# Designing a nanobody against a NifU-domain protein

The target is the NIF system FeS cluster assembly NifU N-terminal domain-containing protein from Pediococcus stilesii.

Target sequence: MLESYTHQVELRNVECGDSFQVFALVEERQIKKISFVGEGCIISKASASMMIDSIHGTKIENIQKQVENFQNMILNKPFDENSLGDLVAFKSLNQFPTRVRCGMLPWHALIQILEEINE

Starting nanobody, numbered sequentially along the chain: EVQLQASGGGLVQAGGSLRLSCAASGSLSDGYWRAWYRQSPGKERELVAKSNHRGSEVADSVKGRFTISNDAAKNTVDLQMNSLKPEDTAVYYCNAFREFTIAGLEITYSVWGQGTQVTVSS

The predicted pose of the binder on its target:
């Protein structure tokens, strides 16, 4: 997928066997490129694709806000619906705990990259 | 942000030696392994050696020929490669990684340097 990258996160859900890899090119504290590969349920793949679309080409500050916004939506806390756009389709997942985990999987990987960029 | 820079690659005759060095631009916590990987054309990247504060390991294919050393004061990790063979020809990448578990997820987080070419001629 991504031939030139500086950061890689591998995630495996030990209970269901879903696995996911995130590759990112980080330069000057900015995510220049990001890609996802993995084997998992349709929900986690859809979440990853839509997450990439929502953060592509934006600055780290905005990516951090988008992560918080998505988490707030899933937790039934106040969130900015306009900022999430098509991601609001995942709101109904909060009724199904297993599906919430699938939807959050790619976001956990992004959170790890963002935490390391800030350190 | 930590950045890794590998150096020391080049062309060497079979039986020769090279020393690769990997410098880190910032501090890495104690939980990180420092590692060298290599990738030959058409193959997946493979671990060659890794080191942390407790010890080091080398792949079976290079055991007895390659040594990894970690210099915390200089913030470098070096790979000494002796008795080189043509099959050691690859792009060598230095890496820092850590593994942890959060909420039932096993996570491996890696930072990669750019590769350095090692070519061993017969």
């Amino acid at each position: 997928m991504l031939e030139s990258y500086t950061h890689q996160v591998e995630l495996r859900n030990v209970e269901c066997g879903d696995s996911f890899q995130v590759f990112a090119l980080v330069e000057e504290r900015q995510i220049k490129k990001i890609s996802f590969v993995g084997e998992g349920c349709i929900i986690s793949k859809a979440s990853a694709s839509m997450m990439i679309d929502s953060i592509h080409g934006t600055k780290i500050e905005n990516i951090q806000k988008q992560v918080e916004n998505f988490q707030n939506m899933i937790l039934n806390k106040p969130f900015d619906e306009n900022s999430l756009g098509d991601l609001v389709a995942f709101k109904s997942l909060n009724q199904f705990p297993t599906r919430v985990r699938c939807g959050m999987l790619p976001w956990h990987a992004l959170i790890q990259i963002l935490e390391e960029i800030n350190e | 942000e930590v950045q890794l820079q590998a150096s020391g690659g080049g062309l060497v005759q079979a039986g020769g030696s090279l020393r690769l060095s990997c410098a880190a631009s910032g501090s890495l916590s104690d939980g990180y392994w420092r590692a060298w990987y290599r990738q030959s054309p058409g193959k997946e990247r493979e671990l060659v050696a890794k080191s942390n504060h407790r010890g080091s390991e080398v792949a079976d294919s290079v055991k007895g020929r390659f040594t990894i050393s970690n210099d915390a004061a200089k913030n470098t990790v070096d790979l000494q490669m002796n008795s080189l063979k043509p099959e050691d020809t690859a792009v060598y990448y230095c890496n820092a990684f850590r593994e942890f578990t959060i909420a039932g997820l096993e996570i491996t987080y890696s930072v990669w340097g750019q590769g350095t070419q090692v070519t061993v001629s017969s």

All structures and binding changes here are computed predictions, not measurements.

## Along the CDR3 strand

Q: The starting nanobody is the current lead. Its CDR3 Ile107 rests against target Leu11, while Val111 grazes target Thr6 and His7. What happens with glutamine in place of Ile107 and tyrosine in place of Val111?

A: The design scores far below the lead, with no reliable pose. Polar glutamine may suit leucine poorly, or tyrosine may crowd the interface.

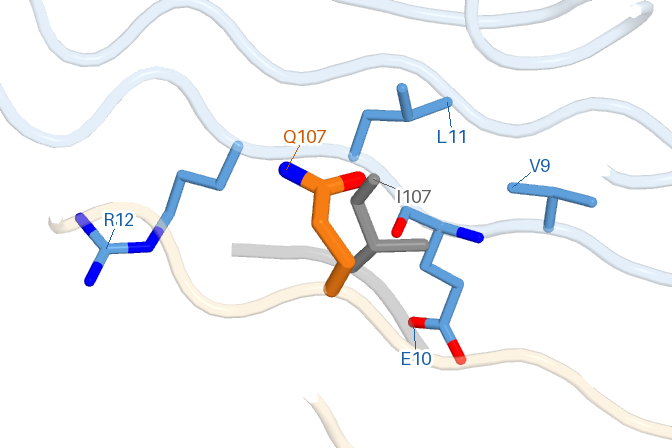
Glutamine overlaid at 107 near target Leu11, with the old side chain gray, the new orange and target residues blue. Each close-up shows one of several predicted models, with close polar atoms joined by dashes; a bond that most other predictions lack is treated as absent in the text.

Q: Binder Tyr109 hydrogen-bonds to target His7 and packs against it, Val9 and the helix residues Gln112, Ile113 and Glu116. How does lysine in place of Tyr109 fare?

A: It is predicted to impair binding, and its placement is uncertain. A flexible, charged chain probably replaces a ring poorly between strand and helix.

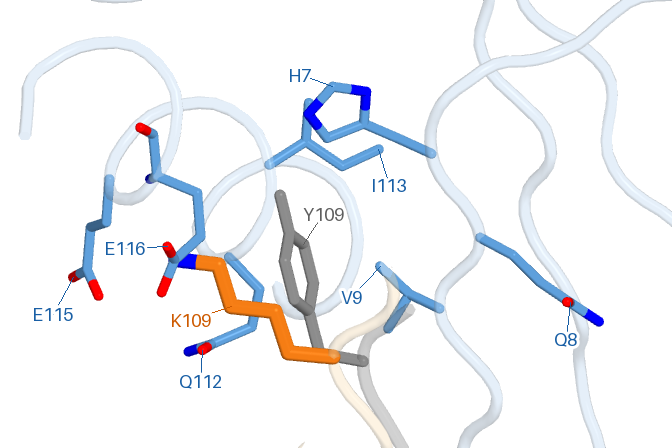
Lysine overlaid at 109 among target His7, Val9, Ile113 and Glu116.

Q: Next to that tyrosine, binder Ser110 pairs its backbone with target Gln8. What about arginine in place of Tyr109 and leucine in place of Ser110?

A: This scores below the lead and yields no dependable pose. Charge at 109 may again be responsible, though leucine could contribute.

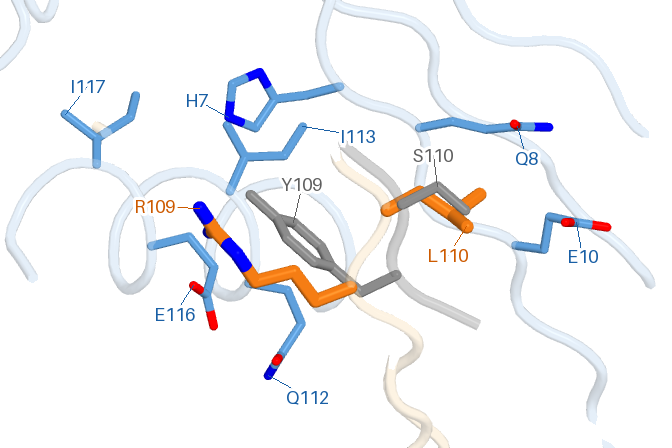
Arginine 109 and leucine 110 overlaid near target His7, Gln8 and Glu116.

Q: In CDR3, Arg98 forms a salt bridge with target Glu116, and Leu105 nestles against the target's Asn13, Leu105 and His108. What follows from aspartate in place of Arg98 and isoleucine in place of the binder's Leu105?

A: The pair is predicted to impair binding severely, leaving the pose unresolved. Aspartate could repel the glutamate, and isoleucine could fit differently.

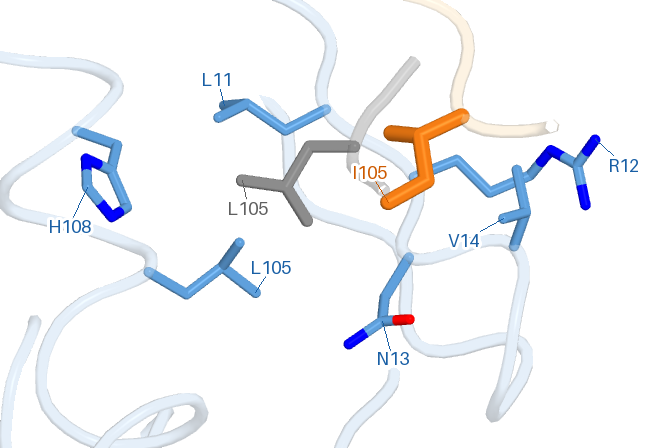
Isoleucine overlaid at binder position 105 near target Asn13, Leu105 and His108.

Q: Binder Thr108 meets target Glu10 through backbone hydrogen bonding and packing, while Tyr109 spans strand and helix. How do tyrosine in place of Thr108 and histidine in place of Tyr109 compare?

A: They score far below the lead, without a trustworthy pose. Histidine may be too small and polar, but the two effects cannot be separated.

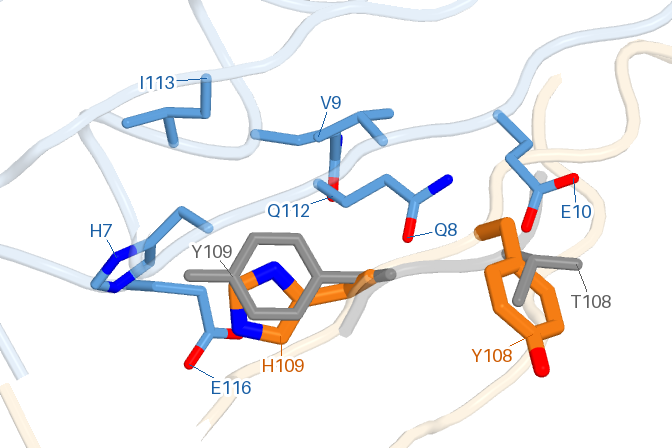
Tyrosine 108 and histidine 109 overlaid near target His7, Val9 and Glu10.

Q: Binder Gly104 makes a backbone hydrogen bond with Val14, in a target loop. What does lysine in place of Gly104 do?

A: It is predicted to impair binding sharply. No clear pose emerges, so the contacts offer no explanation.

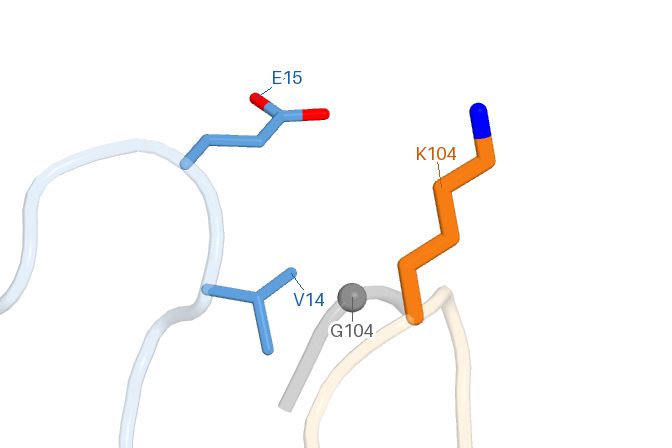
Lysine overlaid at 104 beside target Val14 and Glu15.

## CDR3 and neighbouring CDR1

Q: CDR3 Ile102 only brushes target Gln112, while Tyr109 packs broadly and hydrogen-bonds to target His7. What comes of glutamine in place of Ile102 and phenylalanine in place of Tyr109?

A: The design scores far above the start and becomes the current lead. Gln102 hydrogen-bonds to target Gln112, and Phe109 keeps the ring's packing partners. The hydrogen bond to His7 disappears, as does binder Arg98's salt bridge. A less polar ring and a new polar partner for the helix may both help, but neither is tested alone.

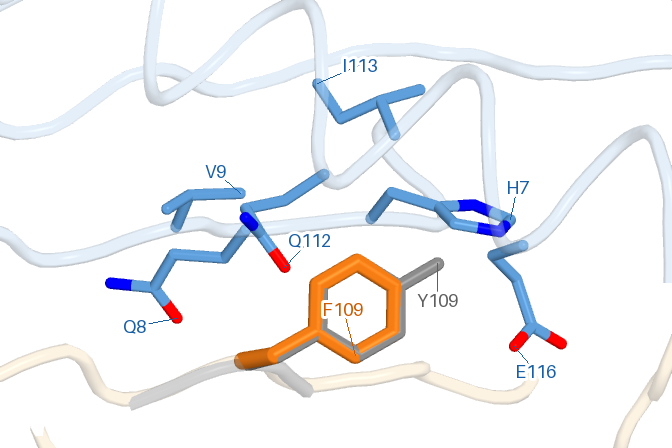
Phenylalanine at 109 among target His7, Val9, Gln112, Ile113 and Glu116.

Q: With both mutations carried forward, binder Ser110 still pairs with target Gln8. How does glutamate in place of Ser110 fare?

A: It scores far below the current lead, and the model cannot place it reliably. A longer, negative side chain might disturb the pairing or repel nearby target Glu10.

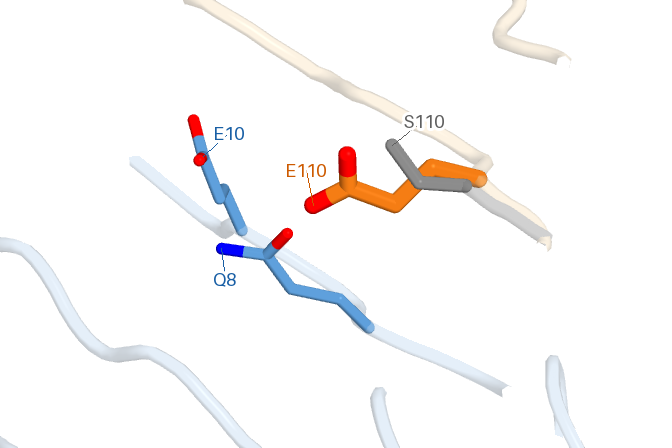
Glutamate overlaid at 110 near target Gln8 and Glu10.

Q: CDR1 Ser29 has no lasting target contact, whereas CDR3 Ile107 lies against target Leu11. What about aspartate in place of Ser29 and tyrosine in place of Ile107?

A: Together they are predicted to impair binding greatly, with no settled pose. The mutation at 107 seems likelier to matter, since it alters an existing contact.

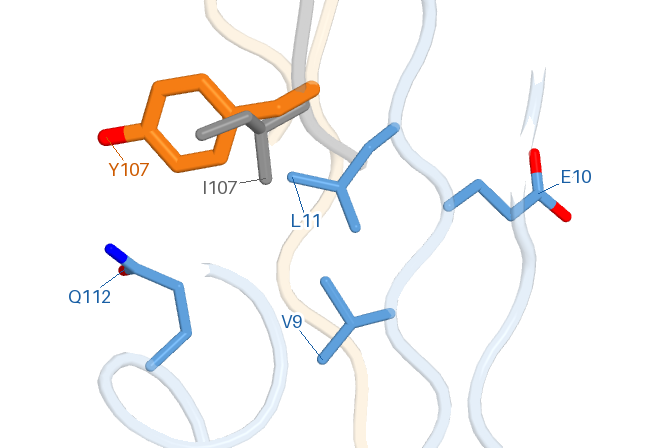
Tyrosine overlaid at 107 near target Val9, Leu11 and Gln112.

Q: CDR1 Tyr32 hydrogen-bonded to target Glu116 at the start but now only skims it. What is the effect of tryptophan in place of Tyr32?

A: The mutation is predicted to improve binding, and this design becomes the current lead. Trp32 makes no consistent target contact, so the contacts do not explain the gain.

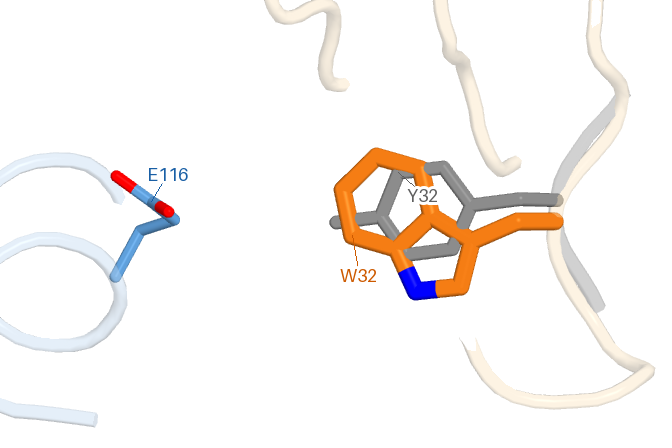
Tryptophan at 32, shown with target Glu116.

Q: Binder Arg98 now just grazes target Gln112, and Ser110 remains paired with target Gln8. How do glutamine in place of Arg98 and threonine in place of Ser110 perform?

A: They score far below the lead and give no credible pose. Arginine may support the loop, or threonine's extra methyl may crowd the pairing; either remains possible.

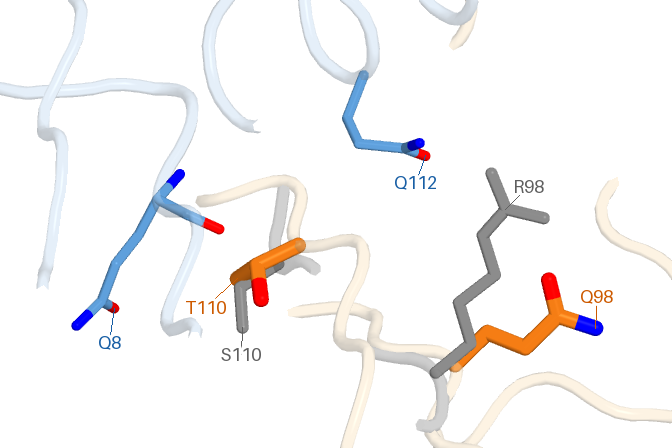
Threonine 110 and glutamine 98 overlaid near target Gln8 and Gln112.

## The middle of CDR3

Q: Binder Glu106 forms a backbone hydrogen bond and a salt bridge with target Arg12, and leans on target Val14. What happens with aspartate in place of Glu106?

A: Predicted binding is about unchanged, so the lead stays. The backbone bond survives, but the salt bridge and valine contact go, along with a hydrogen bond from framework Arg45 to target Tyr5. This suggests the backbone matters more here than side-chain reach.

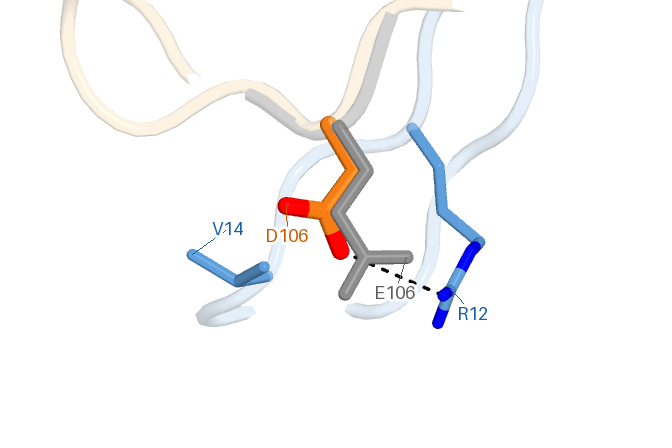
Aspartate at 106 beside target Arg12 and Val14.

Q: The binder's Leu105 sits against target Asn13, Leu105 and His108. What does isoleucine in place of Leu105 do alone?

A: It scores far below the lead, with no convincing pose. The two are equally large and hydrophobic, so shape probably matters: isoleucine branches closer to the backbone. This mutation could also account for the earlier loss alongside aspartate 98.

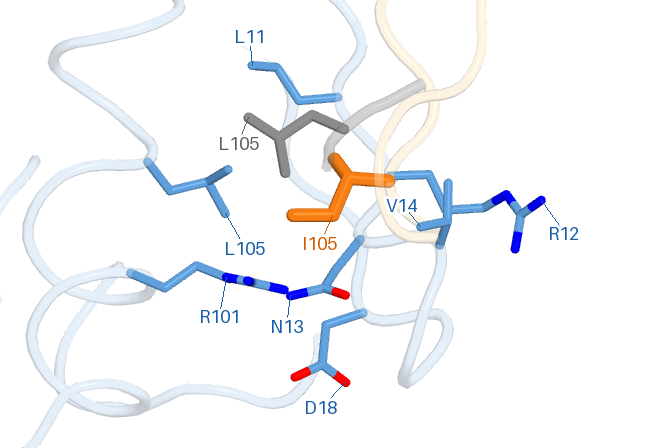
Isoleucine overlaid at binder position 105 near target Leu11, Asn13 and Leu105.

Q: Binder Ile107 still contacts target Leu11. How does tyrosine in place of Ile107 fare by itself?

A: It is predicted to impair binding heavily. The ring keeps Leu11 and reaches target His108 and Gln112, but binder Thr108 stops packing against target Glu10, and binder Glu1 against target Ile117. Extra bulk may displace the surrounding interface, so broader local contact need not help.

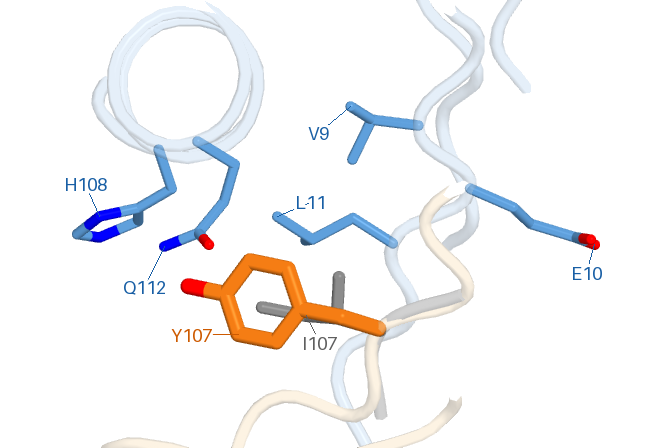
Tyrosine at 107 with target Leu11, His108 and Gln112.

Q: Binder Gly104 holds target Val14 through its backbone. What about tyrosine in place of Gly104?

A: It scores about level with the lead, which is retained. Tyr104 preserves the backbone bond, lies against target Asn13, Glu15 and Arg101, and hydrogen-bonds to target His108. There appears to be room here, so lysine's problem was perhaps charge rather than size.

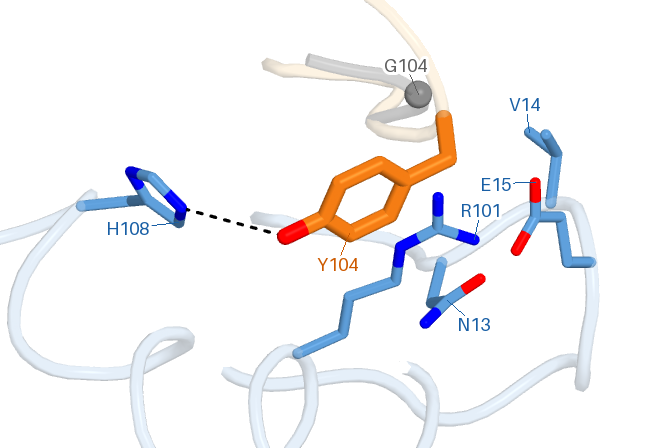
Tyrosine at 104 among target Asn13, Val14, Glu15, Arg101 and His108.

Q: CDR3 Phe100 rests on target Gln112, and Gly104 bonds to target Val14. What follows from leucine in place of Phe100 and aspartate in place of Gly104?

A: The design scores far below the lead. The pose shifts, neither new residue keeps a stable target contact, and binder Gln102 loses its bond to target Gln112. Removing the ring or adding charge could each be responsible.

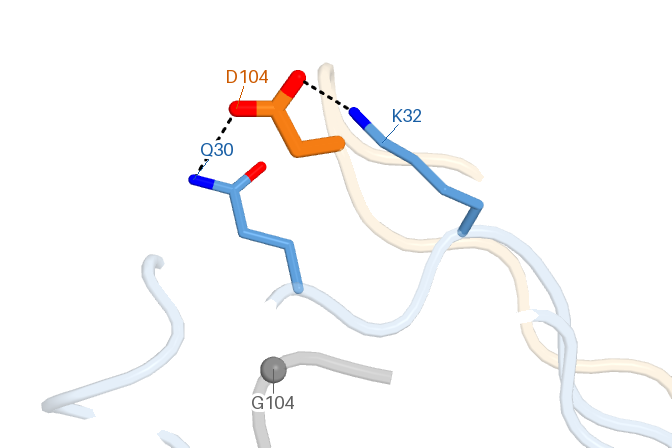
Aspartate at 104 with target Gln30 and Lys32, the old binder overlaid on the new pose.

## The whole interface

The best design carries tryptophan in place of Tyr32, glutamine in place of Ile102 and phenylalanine in place of Tyr109. It scores far above the start, with a confidently predicted interface.

Final sequence: EVQLQASGGGLVQAGGSLRLSCAASGSLSDGWWRAWYRQSPGKERELVAKSNHRGSEVADSVKGRFTISNDAAKNTVDLQMNSLKPEDTAVYYCNAFREFTQAGLEITFSVWGQGTQVTVSS

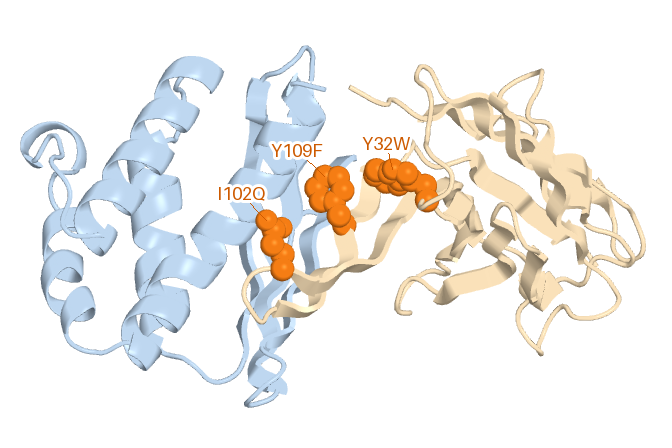
The final complex, with target pale blue, binder pale orange and mutated side chains as orange spheres.

The predictions favor a binder that extends the target's sheet, with the backbones of positions 104, 106, 108, 110 and 112 pairing with target Val14, Arg12, Glu10, Gln8 and Thr6. Between those bonds, they favor hydrophobic side chains of particular shapes: leucine at 105, isoleucine at 107 and a phenyl ring at 109. Binder Phe100 and Gln102 meet target Gln112 on the helix, and tryptophan is preferred at binder position 32 for reasons that remain unclear.

Binder position 106 tolerates either acidic residue, and 104 accepts glycine or tyrosine. The predictions argue against isoleucine at 105, tyrosine at 107, lysine at 104 or 109, and glutamate at 110. Binder Arg98, Phe100, Thr108 and Val111 are safest kept, although each was changed only alongside another mutation.